Engineer: The target is an acyl-CoA thioesterase from Eubacteriales: MNFVYERKINYYETDKMGIVHHSNYIRFLEEARAYWLESIGLSMQELERRGYTIPTLEVRIKYKRHVTCGDIITIRPAVTEYNGLRITVCYEVLNKANASTVIEAMTKHCFTSDKLKPINMKKHDMEIYQKFEDLFSLAKNSEEKWTKFAQ
The starting binder is a nanobody: EVKLVESGGGLVQPGGSLRLSCAASGFTYPITEMAWYRQTPGKQRDLVADIDSGGSTHYGDSVKGRFTISRDNTKNTVYLQMNSLKPEDTAVYYCTAKVLVRAWMDNSFAKWGQGTQVTVSS

Predicted complex (target, then binder):
Amino acid sequence: MNFVYERKINYYETDKMGIVHHSNYIRFLEEARAYWLESIGLSMQELERRGYTIPTLEVRIKYKRHVTCGDIITIRPAVTEYNGLRITVCYEVLNKANASTVIEAMTKHCFTSDKLKPINMKKHDMEIYQKFEDLFSLAKNSEEKWTKFAQ
Amino acid sequence: EVKLVESGGGLVQPGGSLRLSCAASGFTYPITEMAWYRQTPGKQRDLVADIDSGGSTHYGDSVKGRFTISRDNTKNTVYLQMNSLKPEDTAVYYCTAKVLVRAWMDNSFAKWGQGTQVTVSS
């Protein structure tokens, strides 16, 4: 529990039924992940300056409860798998008003050069490798249970 | 890199006092709220006190009247004065800062420190 992102649901993010369109949750996860990495010195601009890209390989979402315009959600990311080549992030996404689960979510990524060639961060940039290893250690040392999607 | 560093914890006898400090650094966005939470093993983190940038405060029921939160905006530091300490106040105390990243959309994030131990025992 070292980082929590919070955002309000905008009207244009809802569909005809007045609830968040299911596709927009992917964008909310990206917002949380981007600010999270920025908070440890790894903004998207900094990664690009160093010649790195972290493309998304997989997104898995289970939709539990809907939210509507004006609701506030909280998003807490955690690194649940990591080896310097690949990284898995799980997300706790709650309705702030009642702490109920809105979605269960996971994303998988790899590390690449700016030409999308796979790289091993342990060999190419120990500073960045260690930052993600530290995040992974935080999640491993936590007593919190994260959703398993890779079953 | 955004950091929060807590200090001032320790061992104190019942009825005693401690003052916790938390220094925030590396923030490029406005800090709108700072707070103290506490956690005992196997339990959720409980709100102890919070303070916004304008000085408005809130306290958990179990500490109201005994604890005082204050803030030095020029140092990005929050303090928790803990008086009349009880064994039930024994916990790890965590500092948090909430920052506003998109004011017109009310988007924010909160970051947490590593915690400082407070032990109230004879």
């Amino acid at each position: 529990m070292n980082f929590v992102y919070e955002r309000k649901i905008n009207y244009y993010e809802t569909d005809k039924m007045g609830i968040v369109h299911h596709s927009n949750y992917i964008r909310f996860l990206e917002e949380a992940r981007a600010y999270w990495l920025e908070s440890i010195g790894l903004s998207m601009q900094e990664l690009e300056r160093r010649g790195y890209t972290i493309p998304t390989l997989e997104v898995r979402i289970k939709y539990k409860r809907h939210v509507t315009c004006g609701d506030i959600i909280t998003i807490r990311p955690a690194v649940t798998e990591y080896n310097g080549l690949r990284i898995t992030v799980c997300y706790e996404v709650l309705n702030k008003a009642n702490a109920s689960t809105v979605i269960e979510a996971m994303t998988k990524h790899c590390f690449t050069s700016d030409k999308l060639k796979p790289i091993n961060m342990k060999k190419h940039d120990m500073e960045i490798y260690q930052k993600f290893e530290d995040l992974f250690s935080l999640a491993k040392n936590s007593e919190e249970k994260w959703t398993k999607f890779a079953q | 890199e955004v950091k929060l560093v807590e200090s001032g914890g320790g061992l104190v006898q019942p009825g005693g006092s401690l003052r916790l400090s938390c220094a925030a650094s590396g923030f490029t966005y406005p800090i709108t709220e700072m707070a103290w939470y506490r956690q005992t093993p196997g339990k959720q983190r409980d709100l102890v006190a919070d303070i916004d940038s304008g000085g408005s405060t809130h306290y958990g029921d179990s500490v109201k009247g005994r604890f005082t939160i204050s803030r030095d905006n020029t140092k990005n530091t929050v303090y928790l004065q803990m008086n009349s300490l009880k064994p039930e106040d024994t916990a790890v105390y965590y500092c948090t800062a909430k920052v506003l990243v998109r004011a017109w959309m009310d988007n924010s994030f909160a970051k947490w420190g590593q915690g400082t131990q407070v032990t109230v025992s004879s």
With each chain numbered sequentially, how does it sit?

Analyst: All structures and outcomes here are computed predictions, not measurements. CDR3 runs along a target strand: binder Ser108, Ala110 and framework Trp112 make backbone hydrogen bonds with target Glu6, Val4 and Asn2. Binder Phe109 rests against target Phe3, Tyr5 and Ser39. CDR1 reaches target Glu38, and binder Glu1 forms a salt bridge with target Lys131. This is our reference until a variant beats it.

Engineer: Does changing the binder's aspartate 106 to proline improve binding?

Analyst: No, predicted binding is worse. This CDR3 aspartate only grazes target Glu6 and Lys8, yet the variant cannot be placed reliably. Proline may restrict the loop's backbone.

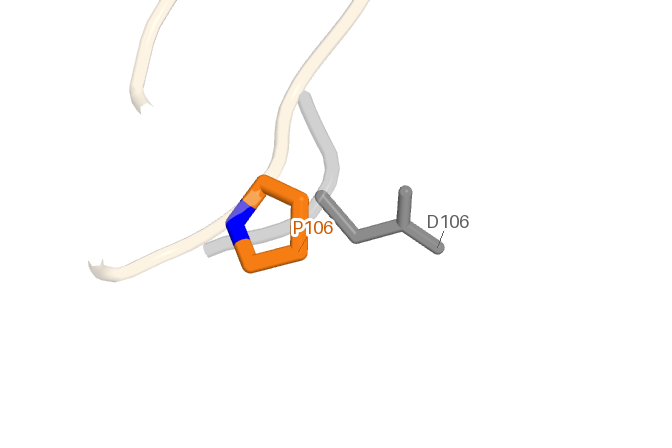
Aspartate 106 to proline, with the old side chain gray and the new orange; target residues, otherwise blue, are too distant to appear. Throughout, dashed lines are the polar contacts of just the one model drawn; a bond that most other predictions lack is treated as absent in the text.

Engineer: Is lysine 111 to tyrosine tolerated without loss of affinity?

Analyst: No, predicted affinity drops sharply. Lys111 in CDR3 hydrogen-bonds to target Ser39, and the variant finds no convincing position. A rigid ring may be unable to replace that flexible donor.

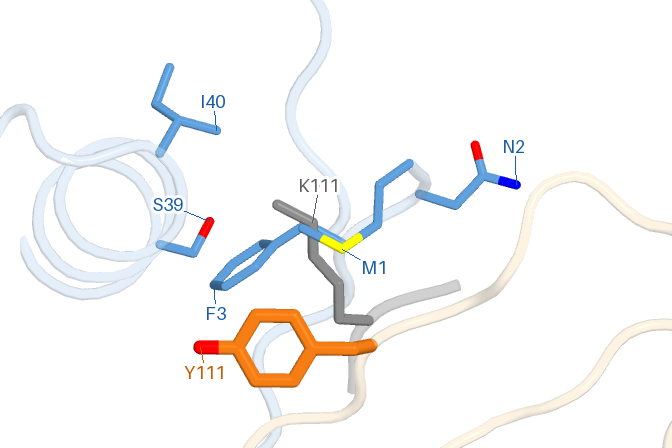
Lysine 111 to tyrosine, with target Phe3, Ser39 and Ile40.

Engineer: Would alanine 110 to threonine compromise the binder's hold?

Analyst: Unlikely; the hold is predicted to tighten, and this becomes the reference. The backbone bond to target Val4 persists, while binder Ser108 gains a hydrogen bond to target Glu6. Threonine favors extended backbones, so it may steady the strand pairing.

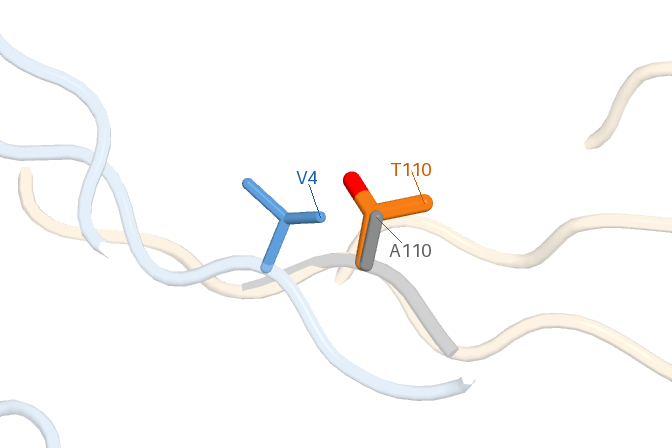
Alanine 110 to threonine, with target Val4.

Engineer: Does asparagine 107 to serine, with threonine 110 to aspartate, outperform the reference?

Analyst: No, it is predicted to underperform badly, with no dependable placement. In the reference, CDR3's Asn107 hydrogen-bonds to target Tyr5 and lies against it and Arg7. Serine may be too short, and aspartate suits strands poorly, but this round cannot separate them.

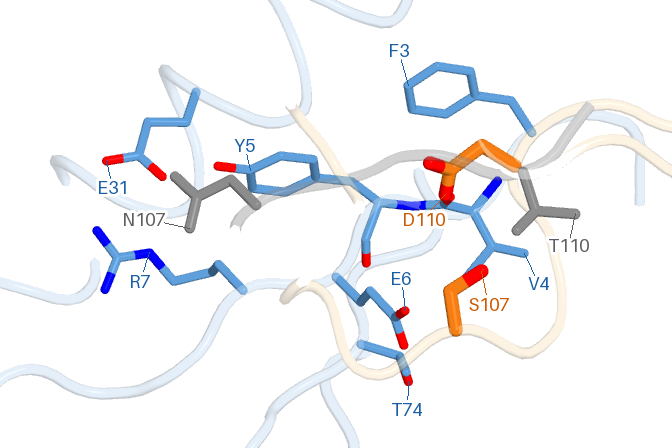
Asparagine 107 to serine and threonine 110 to aspartate, overlaid on the earlier pose, with target Val4, Tyr5 and Arg7.

Engineer: Asparagine 107 to isoleucine plus lysine 111 to serine: keep or toss?

Analyst: Toss; modelled binding worsens. Ile107 still touches target Tyr5 but loses the hydrogen bond and the Arg7 contact. Ser111 merely brushes target Asn2 and Phe3, and both it and binder Phe109 lose target Ser39. The missing hydrogen bonds may matter, though either substitution could be responsible.

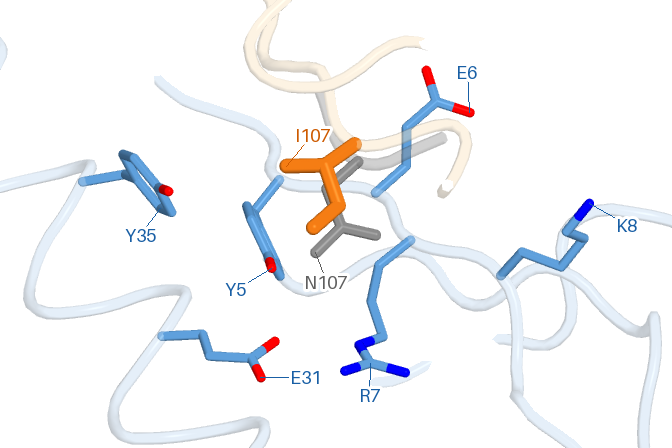
Asparagine 107 to isoleucine, with target Tyr5 and Arg7.

Engineer: Characterise the effect of lysine 98 to tyrosine with phenylalanine 109 to serine.

Analyst: Very unfavorable: predicted binding suffers greatly, and the binder's position is uncertain. Tyrosine cannot reproduce the salt bridge from CDR3's Lys98 to target Glu6. Serine removes a ring that, in this reference, nestles among target Phe3, Tyr5, Tyr35 and Ser39. Either loss might suffice.

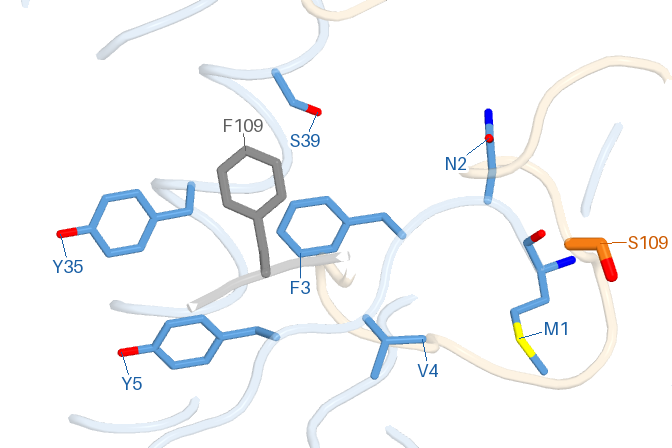
Phenylalanine 109 to serine, overlaid on the earlier pose, with target Phe3, Tyr5 and Tyr35.

Engineer: Does phenylalanine 109 to isoleucine, with lysine 111 to serine, improve binding?

Analyst: No, computed binding is worse. Ile109 retains target Phe3 and Tyr35 but loses Tyr5 and Ser39, while Ser111 gives up its bond to target Ser39. Elsewhere, binder Lys98 and Ser108 lose their side-chain bonds with target Glu6, and binder Asn107 no longer rests on target Tyr5. Together, the smaller side chains seem to loosen the loop.

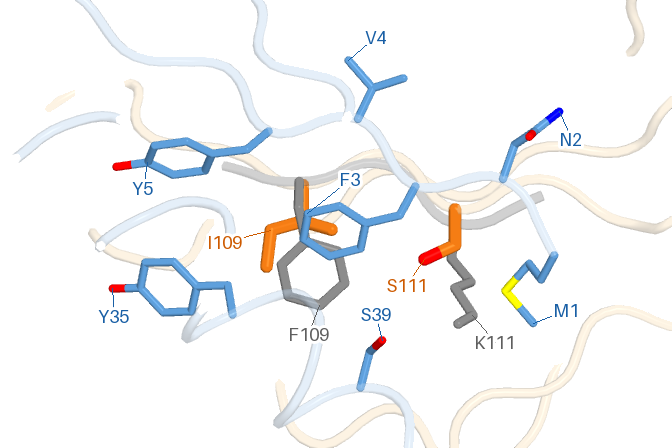
Phenylalanine 109 to isoleucine and lysine 111 to serine, with target Phe3, Tyr35 and Ser39.

Engineer: Is phenylalanine 109 to leucine tolerated?

Analyst: No, much of the predicted affinity is lost, and no reliable arrangement emerges. Leucine is still hydrophobic, which suggests that the target's aromatic cluster needs the size and flat face of a ring.

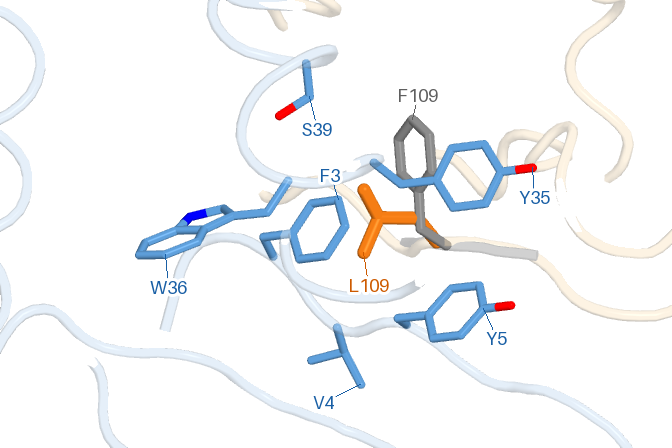
Phenylalanine 109 to leucine, overlaid on the earlier pose, with target Phe3, Tyr5 and Tyr35.

Engineer: Would phenylalanine 109 to arginine compromise the hold?

Analyst: Yes, severely, according to the prediction, which cannot seat the binder with confidence. Arginine has bulk, but burying its charge among the target's rings is probably costly.

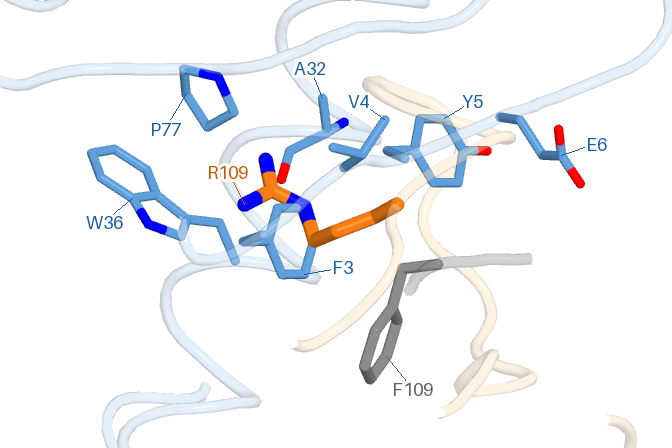
Phenylalanine 109 to arginine, overlaid on the earlier pose, with target Phe3, Tyr5 and Trp36.

Engineer: Does the asparagine 107 to arginine variant outperform the reference?

Analyst: Yes, it is predicted to bind better and becomes the reference. Arg107 still lies against target Tyr5 and Arg7, and adds a salt bridge to target Glu31 and a hydrogen bond to the backbone of target Lys8. These apparently outweigh the like charge of Arg7 and two lost hydrogen bonds: its own to Tyr5, and binder Ser108's side-chain bond with target Glu6.

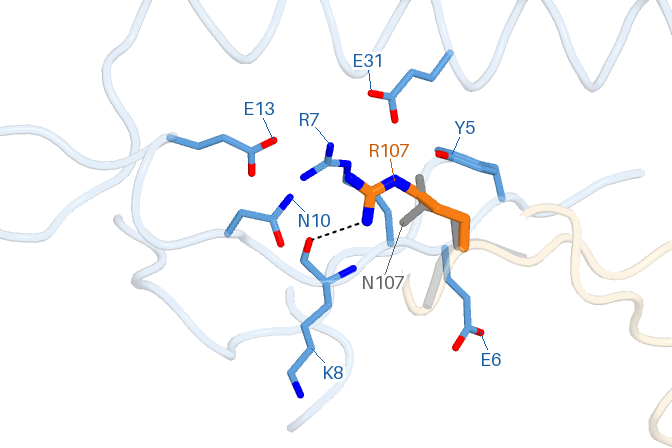
Asparagine 107 to arginine, with target Tyr5, Arg7, Lys8 and Glu31.

Engineer: Serine 108 to aspartate plus phenylalanine 109 to leucine: keep or toss?

Analyst: Toss; expected binding is far worse, with no trustworthy placement. In the reference, Ser108 pairs with the backbone of target Glu6. Leucine was already very damaging alone, so this round says little about aspartate.

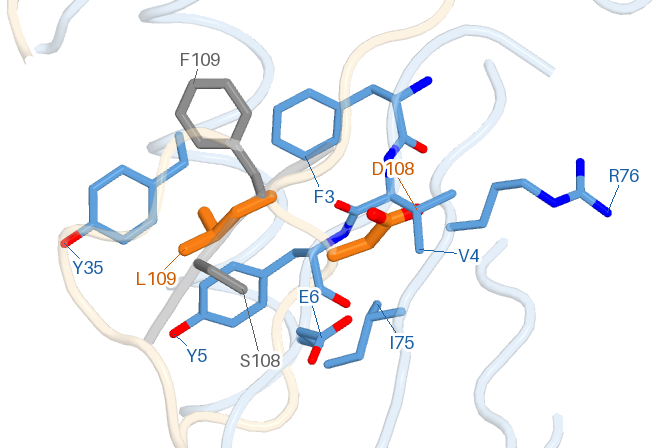
Serine 108 to aspartate and phenylalanine 109 to leucine, overlaid on the earlier pose, with target Phe3, Tyr5 and Glu6.

Engineer: Characterise the effect of aspartate 106 to glutamate.

Analyst: Neutral: predicted binding is about the same, so the reference stands. Asp106 now sits against target Lys8, making a backbone hydrogen bond and a salt bridge. Glutamate preserves all of this, and its extra length seems to add nothing.

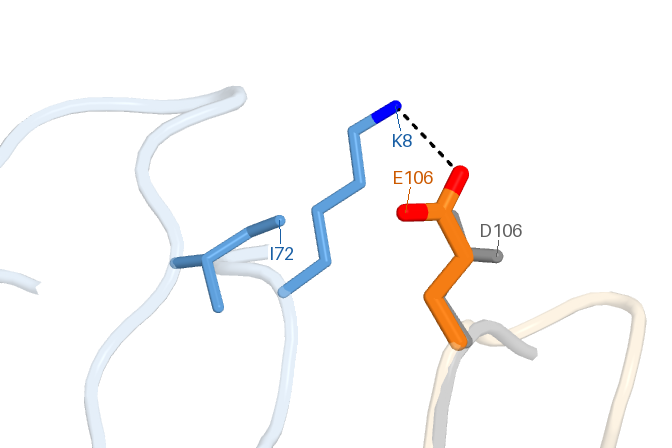
Aspartate 106 to glutamate, with target Lys8 and Ile72.

Engineer: Does tyrosine 29 to asparagine improve binding?

Analyst: No, it weakens modelled binding. Tyr29 in CDR1 leans on target Glu38 and hydrogen-bonds to it. Asparagine, probably too short, makes no lasting contact, and binder Phe109 also loses target Tyr35 and Ser39.

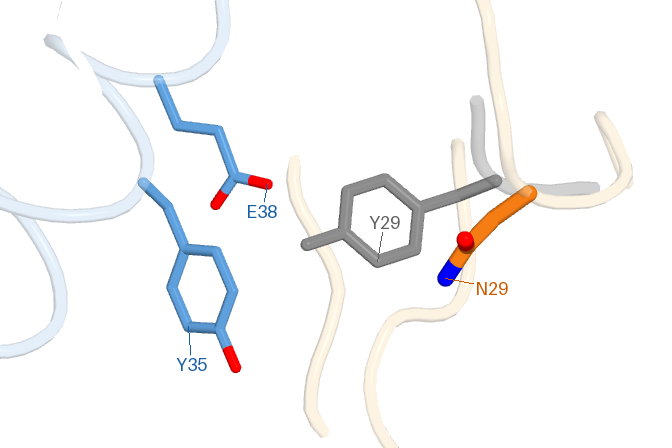
Tyrosine 29 to asparagine, with target Tyr35 and Glu38.

Engineer: Is tyrosine 29 to arginine tolerated without loss of affinity?

Analyst: Yes, with predicted affinity roughly unchanged. A salt bridge to target Glu38 replaces tyrosine's contacts, apparently an even trade. The reference keeps tyrosine.

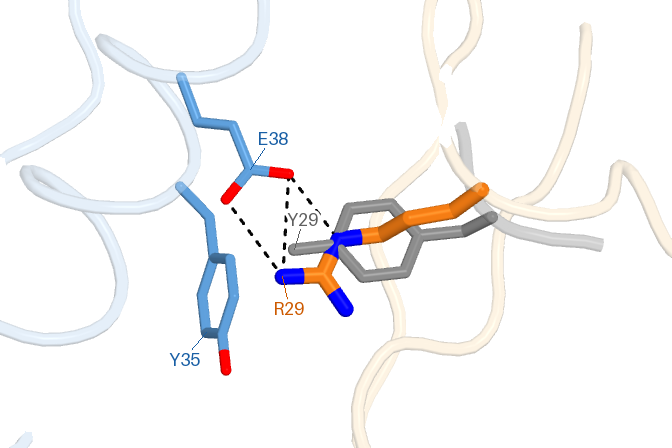
Tyrosine 29 to arginine, with target Tyr35 and Glu38.

Engineer: Would arginine 102 to aspartate, with methionine 105 to glutamine, compromise the hold?

Analyst: Unlikely; the computed hold tightens, making this the reference. In CDR3, Arg102 by now only skims target Tyr35, and Asp102 makes no stable contact. Met105 hardly reaches target Asn10, whereas glutamine's amide hydrogen-bonds to it. That bond is a plausible explanation, but neither substitution is tested alone.

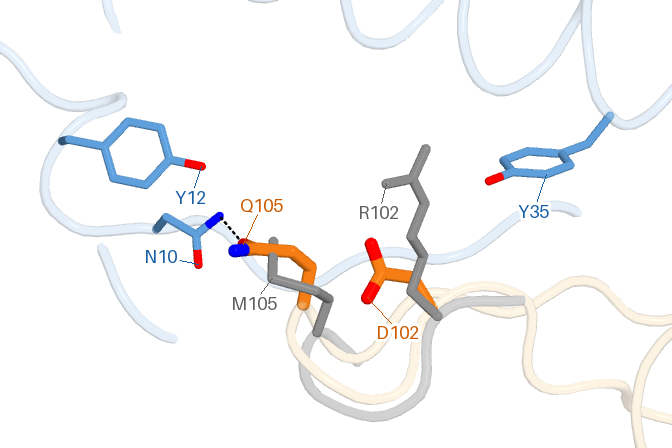
Arginine 102 to aspartate and methionine 105 to glutamine, with target Asn10, Tyr12 and Tyr35.

Engineer: Which design is best overall?

Analyst: The one carrying Asp102, Gln105, Arg107 and Thr110: EVKLVESGGGLVQPGGSLRLSCAASGFTYPITEMAWYRQTPGKQRDLVADIDSGGSTHYGDSVKGRFTISRDNTKNTVYLQMNSLKPEDTAVYYCTAKVLVDAWQDRSFTKWGQGTQVTVSS
It is predicted to bind far better than the start, with a confidently modelled interface.

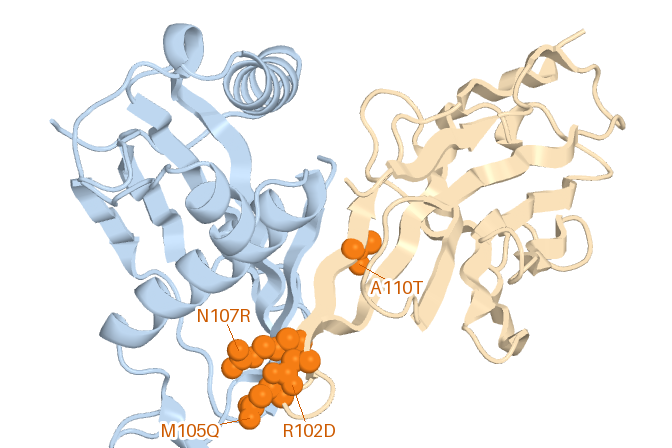
The final complex, with the target pale blue, the binder pale orange and side chains that differ from the start as orange spheres.

Engineer: What does this target want from a binder?

Analyst: The predictions favor a CDR3 paired along the target's first strand, with strand-friendly threonine at 110 and phenylalanine at 109 against target Phe3, Tyr5 and Tyr35. They favor arginine at 107 reaching target Glu31, lysine at 111 for target Ser39, and a long hydrogen-bond donor at 29, tyrosine or arginine, for target Glu38. Either acid serves at 106, and Asp102 with Gln105 helps as a pair. They argue against replacing the binder's Phe109, even with leucine, and against proline at 106, tyrosine at 111 or asparagine at 29.